# Nanobody variants against Heat shock protein 15

An arginine on a β-strand, its long aliphatic stem ending in a positive charge, was the most distinctive residue of the site examined on the target, Heat shock protein 15. The binder was a 115-residue nanobody with three binding loops, CDR1 to CDR3. All structures were computed rather than measured, so every binding effect is a prediction.

Target sequence: MEAASAIRLDKWLFFARFFKTRSLAAKVVTDGGIRVNGQRVSKPSASVRVGDTLTFTQGHNVRVVMVRAPGERRGPASEAQALYEDRSPPPAPRDQTAPRAEPGGRPTKKARRVLDRDAGWHEAD

Starting binder sequence: QLQLVESGGGLVQAGGSMRLSCAASRNIIYLDLGWHRQAPGKQRELVAKIEDTEADYADSVKGRFTISRDNTKNTVYLQMNSLKVEDTAVYYCAAKYIFSTWAYWGQGTQVTVSS

Folding the sequences together gives this model.
């Protein structure tokens, strides 16, 4: 049996240097920006353990990382990279197979609040 | 790379049922999944999606179609009941990560509903 070596999600994200501050990591978690093992998580204090897989975005890049270790501190980049196995996909091609691709303008800030359901039916993929 | 392969399409009479399957080459637990379709002369449309455990459907198929996922088999399904001639289309399995567009597509499977 693997011993549980748990750490807070926000703390681990900070130790692994995915976010510049622990407060930013906590905000991203609260805003629904992280999935743990495919499931939505909103508590920054949620436990993550070795073997858990986290999915989130970092800028325009999708990150998929498996926790290798809880870490002890926010160390230099090489130490941070040892805390996880990077399973991130390559960047998706822009405009791939989008059927009714609108010219690629940014949506307005109001359009970004469009309900998930409506955005999924009309938003160009 | 993630590859998606649909199966289960074919010919079915109106009023009938059919189940489509989509096998993924990688673990789907981290993905949002969907089915799109493209009828002749029409644009491709999203038919159903499943994000985490929440399923959502196009109005035209609500109550007749059910999307489901089996994470242990890396497979997503579309159960289609009470099929109509207008459901005739090529059906595509699609996948994306959270906050992403539909980036991964299967080759499509033909569904033909005869009257």
């Amino acid at each position: 049996m693997e011993a549980a070596s748990a750490i807070r999600l926000d703390k681990w994200l900070f130790f692994a240097r995915f976010f510049k501050t622990r407060s930013l990591a906590a905000k991203v978690v609260t805003d629904g920006g992280i999935r743990v093992n495919g499931q939505r998580v909103s508590k920054p204090s949620a436990s993550v353990r070795v073997g858990d897989t986290l999915t989130f975005t970092q800028g325009h890049n999708v990150r998929v990382v498996m926790v290798r270790a809880p870490g002890e501190r926010r160390g230099p980049a090489s130490e941070a990279q040892a805390l996880y196995e990077d399973r991130s996909p390559p960047p998706a091609p822009r405009d791939q197979t989008a059927p009714r691709a609108e010219p690629g303008g940014r949506p307005t800030k109001k359009a970004r609040r469009v309900l998930d359901r409506d955005a999924g039916w009309h938003e160009a993929d | 790379q993630l590859q998606l392969v649909e199966s289960g399409g074919g010919l079915v009479q109106a009023g009938g049922s059919m189940r489509l399957s989509c096998a993924a080459s990688r673990n789907i637990i981290y993905l949002d999944l969907g089915w799109h379709r493209q009828a002749p002369g029409k644009q491709r449309e999203l038919v159903a999606k499943i994000e985490d455990t929440e399923a959502d459907y196009a109005d035209s198929v609500k109550g007749r179609f059910t999307i489901s996922r089996d994470n242990t088999k890396n497979t997503v399904y579309l159960q289609m009941n009470s099929l109509k001639v207008e459901d005739t289309a090529v059906y595509y399995c699609a996948a994306k990560y959270i906050f992403s567009t539909w980036a991964y597509w299967g080759q499509g499977t033909q569904v033909t509903v005869s009257s």

Residues were numbered sequentially along each chain, not by an antibody scheme. A script made each variant from the best design so far, called the reference. The starting design, the first reference, had no reliable placement on the target.

## 1. D52W+I98T

D52W+I98T, in the binder's CDR2 and CDR3, was predicted to disfavor binding. Neither this variant nor the reference docked convincingly, so contacts could not explain the difference. The reference stayed.

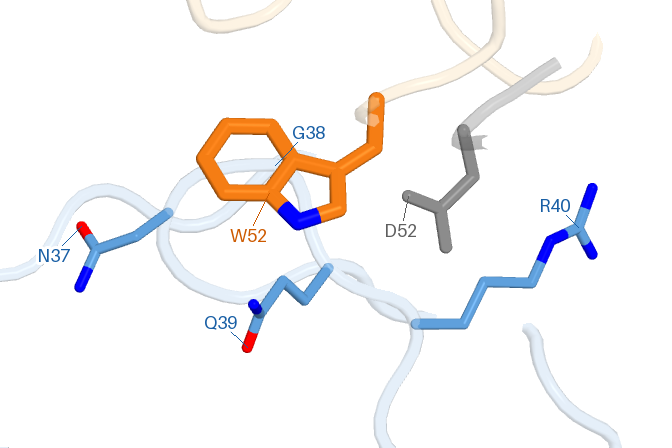
Binder replacement D52W, with the old side chain gray, the new one orange and target Asn37, Gly38, Gln39 and Arg40 blue. Throughout, dashed lines are the polar contacts of just the one model drawn; only those that persist from model to model count as bonds in the text.

## 2. I98P

There was reason to expect that I98P, in CDR3, made binding much stronger. A well-defined complex emerged, with binder Pro98 resting against target Arg35 and Thr55, both on strands. Proline restricts the backbone, so it may have held the loop in a shape suited to that surface while supplying a compact nonpolar contact. This variant became the reference.

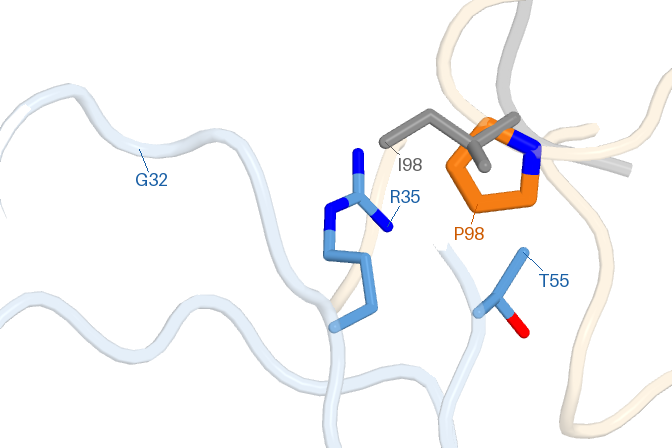
Binder replacement I98P with target Gly32, Arg35 and Thr55.

## 3. F99W

In this model, F99W in CDR3 appeared to leave the binder worse at binding. Binder Phe99 had lain against target Gly32, Gly33, Ile34, Arg35 and Phe56. The larger tryptophan gave up Gly32 and reached target Thr55 and Thr57, while the binder shifted and its Trp102 met target Asp118. These added contacts did not explain the decline, and Phe99 was retained.

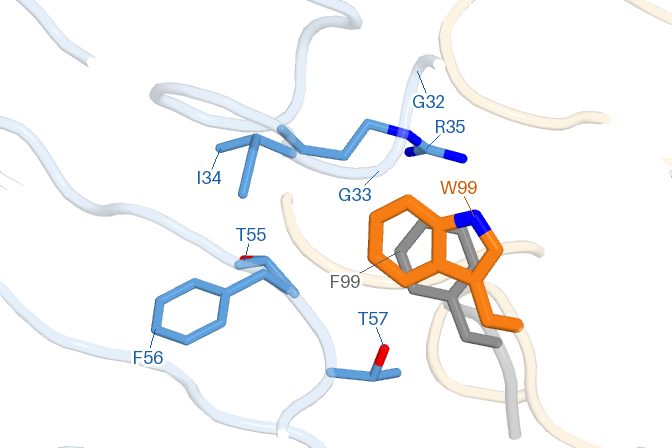
Binder replacement F99W with target Gly32 to Arg35 and Thr55 to Thr57.

## 4. A58V

The A58V variant's predicted affinity seemed about the same as the reference's. Binder Ala58, in CDR2, had only grazed target Trp121, and valine found no lasting partner. The pose moved, separating binder Tyr92 from target Pro99, which suggested that neither contact mattered much. The replacement was not kept.

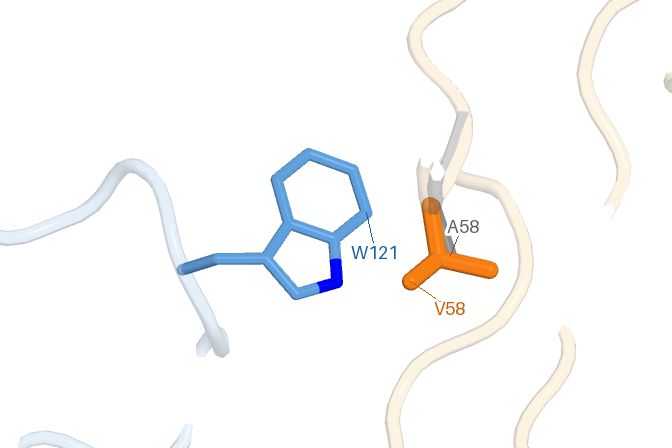
Binder replacement A58V with target Trp121, the old binder superimposed on the new pose.

## 5. D56G+P98L

D56G+P98L, in CDR2 and CDR3, was predicted to disfavor binding strongly. Binder Asp56 had touched target Trp121, and binder Pro98 target Arg35 and Thr55, but the variant could not be placed reliably. Both replacements probably loosened their loops, though their effects could not be separated. Neither was carried forward.

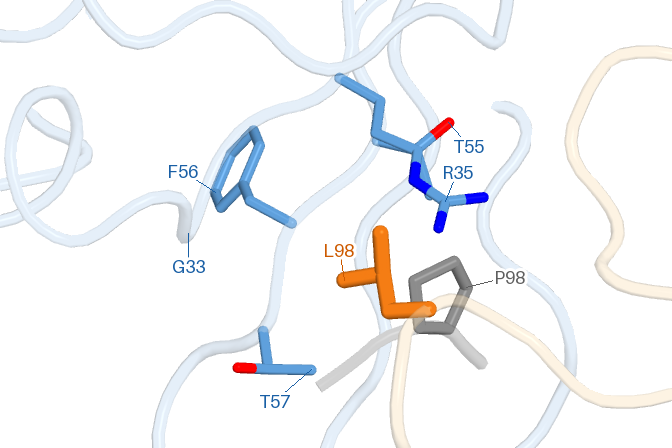
Binder replacement P98L with target Gly33, Arg35 and Thr55 to Thr57.

## 6. I29E

I29E, in CDR1, was expected to make binding neither appreciably stronger nor weaker. Glutamate, like isoleucine, only brushed target Asn37 and Gly38, so this position seemed peripheral enough to accept a charge. The pose shifted, and binder Tyr30 lost its hydrogen bond to target Thr53. The reference was unchanged.

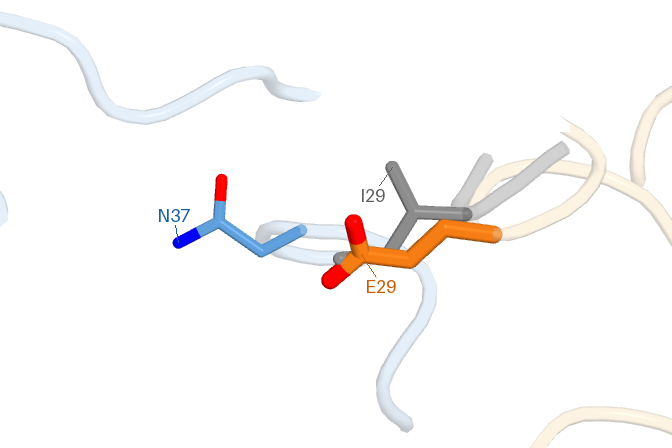
Binder replacement I29E with target Asn37.

## 7. P98W+W102T

In this model, P98W+W102T appeared to leave the binder far worse at binding. Within its CDR3, Pro98 had sat against target Arg35 and Thr55, while Trp102 had touched and hydrogen-bonded to target Asp116. No dependable complex remained. A bulky residue in place of proline may have disrupted the loop, but losing Trp102 could also have contributed. Both replacements were dropped.

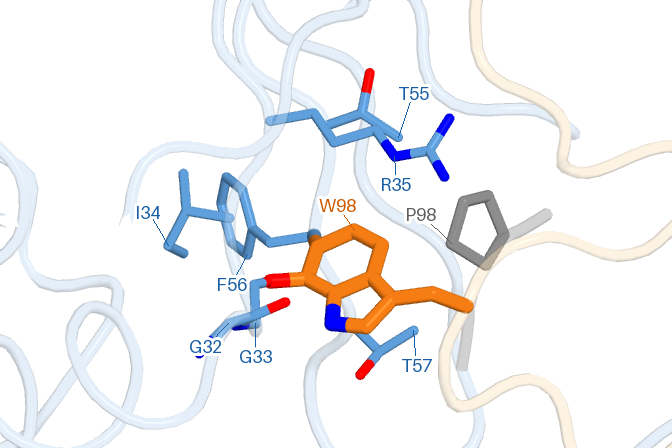
Binder replacement P98W with target Gly32 to Arg35 and Thr55 to Thr57.

## 8. F99Y

The F99Y variant's computed affinity was lower than the reference's. Binder Tyr99 hydrogen-bonded to the backbone of target Gly32 and Ile34, residues that phenylalanine had simply leaned on. It kept target Gly33, Arg35 and Phe56 and added Thr57, while a shift parted binder Tyr92 from target Pro99. The new bonds perhaps failed to repay the cost of stripping water from the hydroxyl. Phe99 stayed.

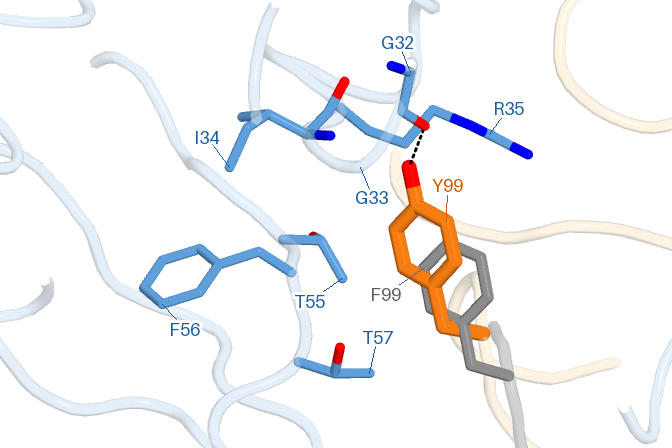
Binder replacement F99Y with target Gly32 to Arg35 and Thr55 to Thr57.

## 9. F99A

F99A, within CDR3, was predicted to disfavor binding strongly. With the ring cut back to a methyl group, the binder no longer docked convincingly. The patch formed by target Gly32 to Arg35 and Phe56 apparently needed a broad side chain, plausibly because glycines leave backbone open to a flat ring. The variant was set aside.

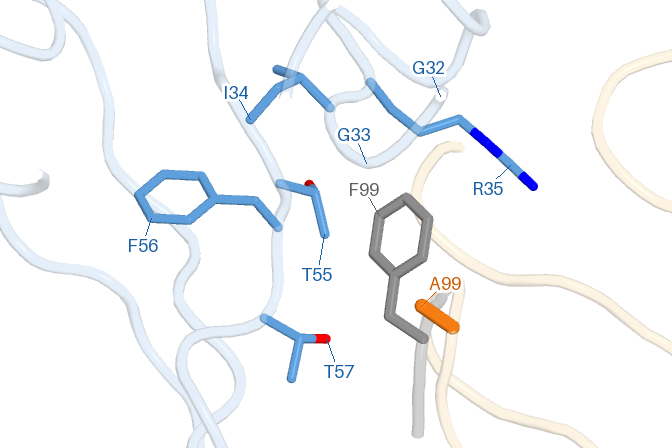
Binder replacement F99A with target Gly32 to Arg35 and Thr55 to Thr57.

## 10. Y30L+F99W

There was reason to expect that Y30L+F99W made binding much stronger. In CDR1, binder Leu30 kept tyrosine's contacts with target Asn37 and Thr53, without the hydrogen bond to Thr53. Binder Trp99 again traded target Gly32 for Thr55 and Thr57 while covering Gly33, Ile34, Arg35 and Phe56. As the pose moved, binder Trp102 met target Ala119 and binder Tyr92 left target Pro99.

F99W alone had been unfavorable and Y30L was not tried alone, so the gain could be assigned only to the pair. The smaller leucine may have let the binder settle in a position that suited tryptophan. This variant became the reference.

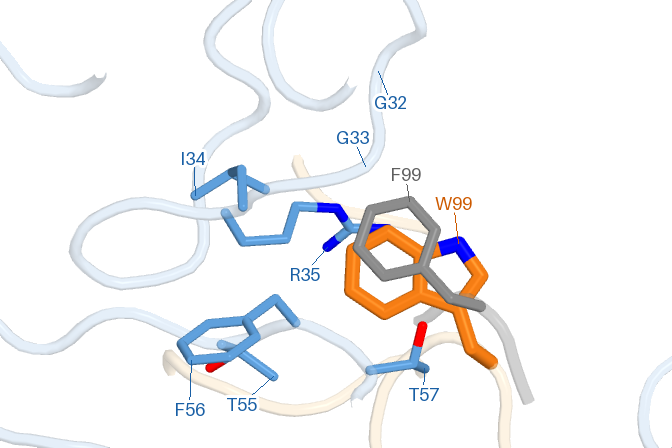
Binder replacement F99W with target Gly32 to Arg35 and Thr55 to Thr57.

## 11. P98G

In this model, P98G appeared to leave the binder far worse at binding. Glycine removed the CDR3 ring that had met target Arg35 and Thr55, and the placement became unreliable. Since neither flexible glycine nor the original hydrophobic isoleucine had supported a defined complex, proline's shape and rigidity were the likely advantage. Pro98 was retained.

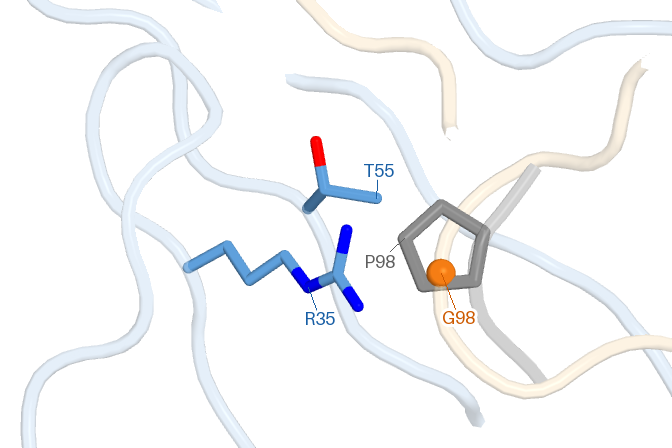
Binder replacement P98G with target Arg35 and Thr55.

## 12. I29L+D32Y

The I29L+D32Y variant's predicted affinity fell far below the reference's. In CDR1, binder Leu29 skimmed target Asn37 and Gly38 just as isoleucine had. Binder Asp32 had formed a salt bridge with target Arg35, whereas Tyr32 hydrogen-bonded to that arginine and lay against it and target Asp118. The pose changed, costing binder Asp52 its hydrogen bond to the target Arg40 backbone and binder Trp102 its contact with target Ala119. Loss of the charge pair was a plausible cause, though not an isolated one. The reference stayed.

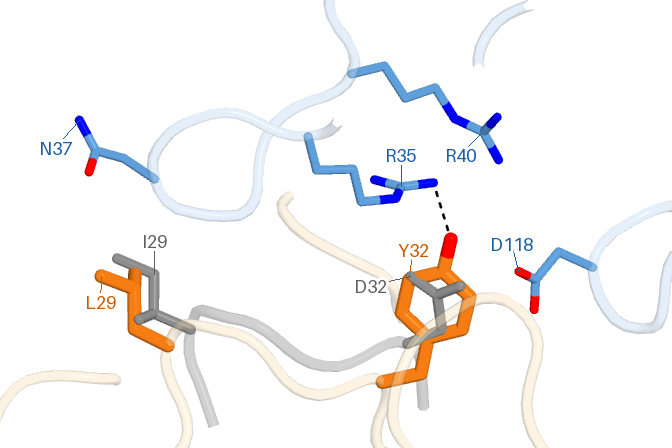
Binder replacements I29L+D32Y with target Arg35, Asn37, Arg40 and Asp118.

## 13. T101S

T101S, within CDR3, had a roughly neutral predicted influence on binding. Binder Thr101 had rested on target Asp118, while serine, one methyl group smaller, only grazed target Leu115. That contact near the target's C-terminus seemed dispensable. Thr101 was kept.

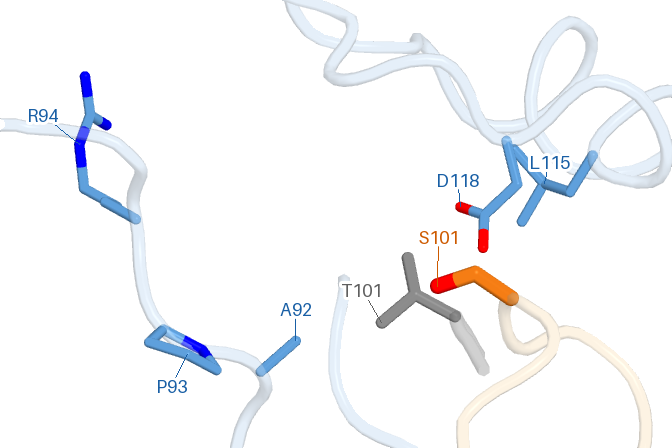
Binder replacement T101S with target Ala92 to Arg94, Leu115 and Asp118.

## 14. I29D+W102K

I29D+W102K was expected to make binding much weaker. Binder Ile29 in CDR1 had lightly touched target Asn37 and Gly38, and binder Trp102 in CDR3 had lain against target Ala119 and hydrogen-bonded to its backbone. With both positions charged, no trustworthy pose was found. Both variants lacking Trp102 had fared badly, but each carried a second replacement, leaving its role uncertain. The pair was discarded.

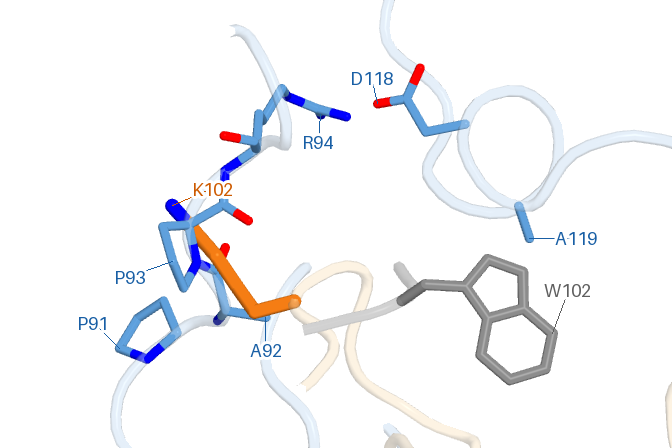
Binder replacement W102K with target Pro91 to Arg94, Asp118 and Ala119, the variant superimposed on the earlier design's pose.

## 15. Y97P

In this model, Y97P in CDR3 appeared to leave the binder far worse at binding. Binder Tyr97 had covered the nonpolar target residues Val64 and Pro89, and the variant had no convincing placement. Proline removed the aromatic surface and, directly before binder Pro98, may also have bent the loop unfavorably. Tyr97 stayed.

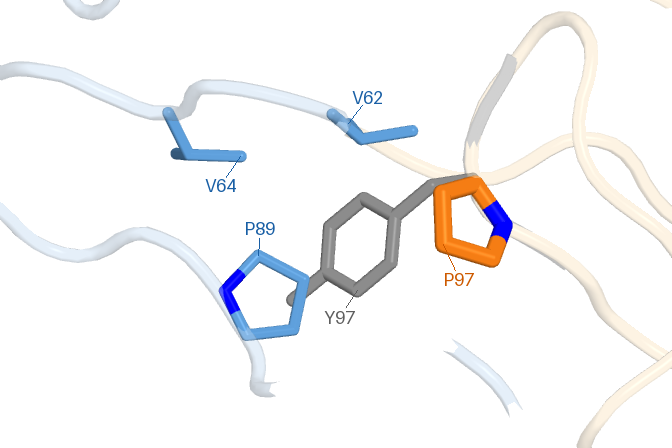
Binder replacement Y97P with target Val62, Val64 and Pro89, the variant superimposed on the earlier design's pose.

## 16. I29E

The I29E variant's computed affinity seemed higher than the reference's. Where binder Ile29 had only brushed target Asn37 and Gly38, Glu29 settled against Asn37, a polar neighbor that may have suited it. The same replacement had been neutral alongside binder Tyr30 and Phe99, where it cost a Tyr30 hydrogen bond. Leu30 had no such bond to lose, which perhaps explained the difference. This variant became the reference.

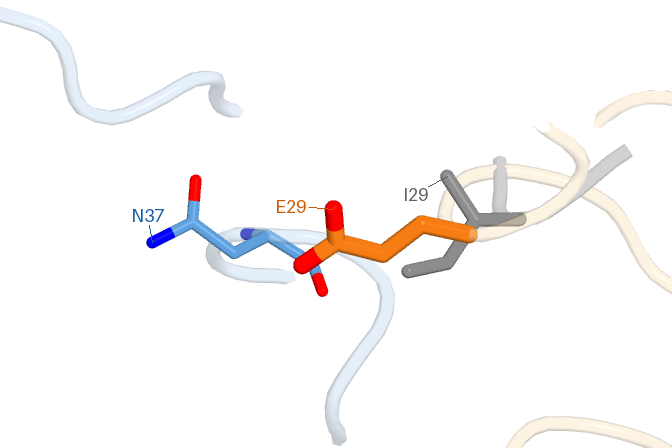
Binder replacement I29E with target Asn37.

## 17. T101S

T101S, applied to the new reference, was expected to leave binding about as strong as before. Binder Thr101 now had no consistent partner, and serine just reached target Arg94 in a shifted pose. The methyl group again seemed unimportant, and the replacement was not kept.

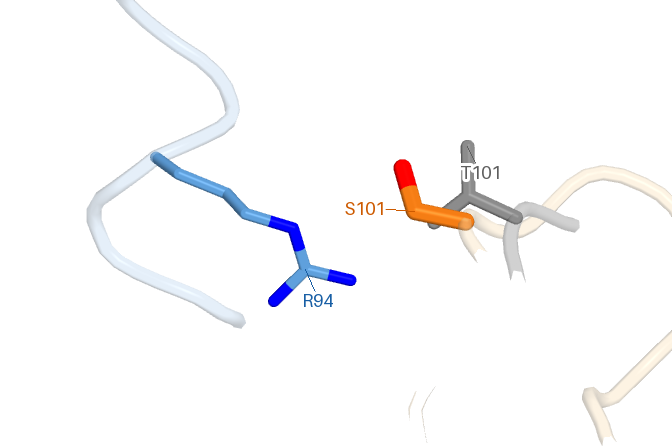
Binder replacement T101S with target Arg94.

## 18. D52I+S100V

D52I+S100V, in CDR2 and CDR3, was predicted to disfavor binding strongly. Binder Asp52 had touched target Gln39 and hydrogen-bonded to the Arg40 backbone, whereas isoleucine lay against target Gly38. Binder Val100 pressed on target Val62, which serine had only grazed, and on target Pro99.

In the altered pose, binder Glu51 gained a salt bridge with target Arg35 but lost its backbone hydrogen bond to Arg40. Binder Glu54 and Glu29 also lost their packing against target Arg40 and Asn37, respectively. The new contacts apparently could not offset the disruption along this polar target loop, though neither replacement was tested alone. The reference stayed.

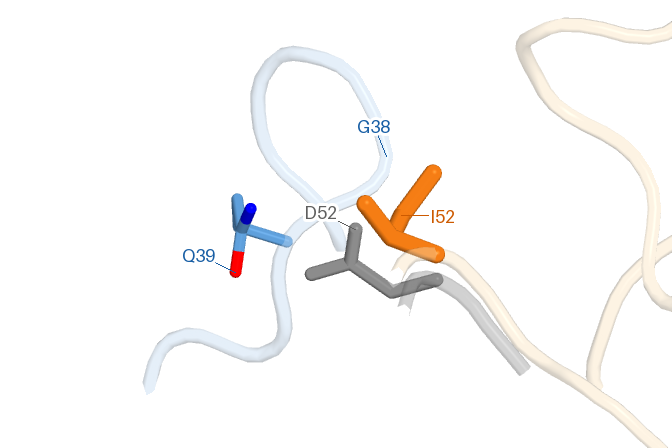
Binder replacement D52I with target Gly38 and Gln39, the old binder superimposed on the new pose.

## The best design

Variant 16, carrying I29E+Y30L+I98P+F99W, was the best overall. It had a confidently modeled interface and was predicted to bind far better than the starting design.

Final binder sequence: QLQLVESGGGLVQAGGSMRLSCAASRNIELLDLGWHRQAPGKQRELVAKIEDTEADYADSVKGRFTISRDNTKNTVYLQMNSLKVEDTAVYYCAAKYPWSTWAYWGQGTQVTVSS

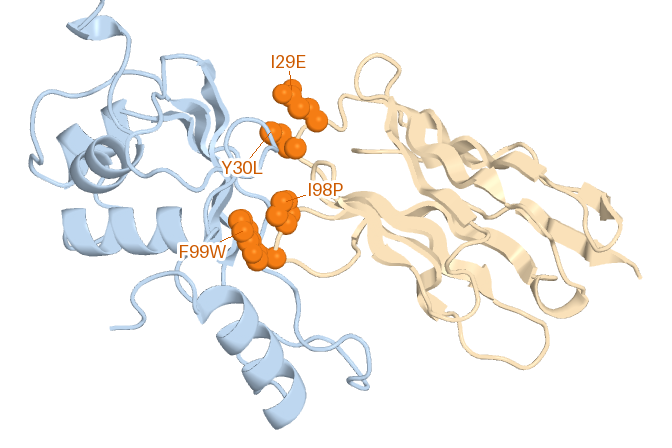
The whole final complex, with the target pale blue, the binder pale orange and side chains that differ from the start as orange spheres.

## What the predictions favored

The predictions favored three adjacent rings in the binder's CDR3: aromatic Tyr97 on target Val64 and Pro89, rigid Pro98 on target Arg35 and Thr55, and a large aromatic residue at 99 across target Gly33 to Arg35 and Phe56. Tryptophan at binder position 99 came out ahead only when paired with leucine at 30, and glutamate at 29 helped only once that pair was present.

Around this core, the favored design met the target's arginines with acidic side chains. Binder Asp32 paired with target Arg35, binder Glu51 and Glu54 formed salt bridges with target Arg40, and binder Asp52 hydrogen-bonded to the Arg40 backbone. This evidence was less direct, since Glu51 and Glu54 were never replaced and the aspartates changed only alongside other residues.

Small changes at binder positions 58 and 101 made little difference. The predictions argued against giving up Pro98, putting proline at 97, or using alanine or tyrosine at 99, and more tentatively against removing the binder's Trp102 or exchanging its Asp32 or Asp52 for bulky uncharged side chains.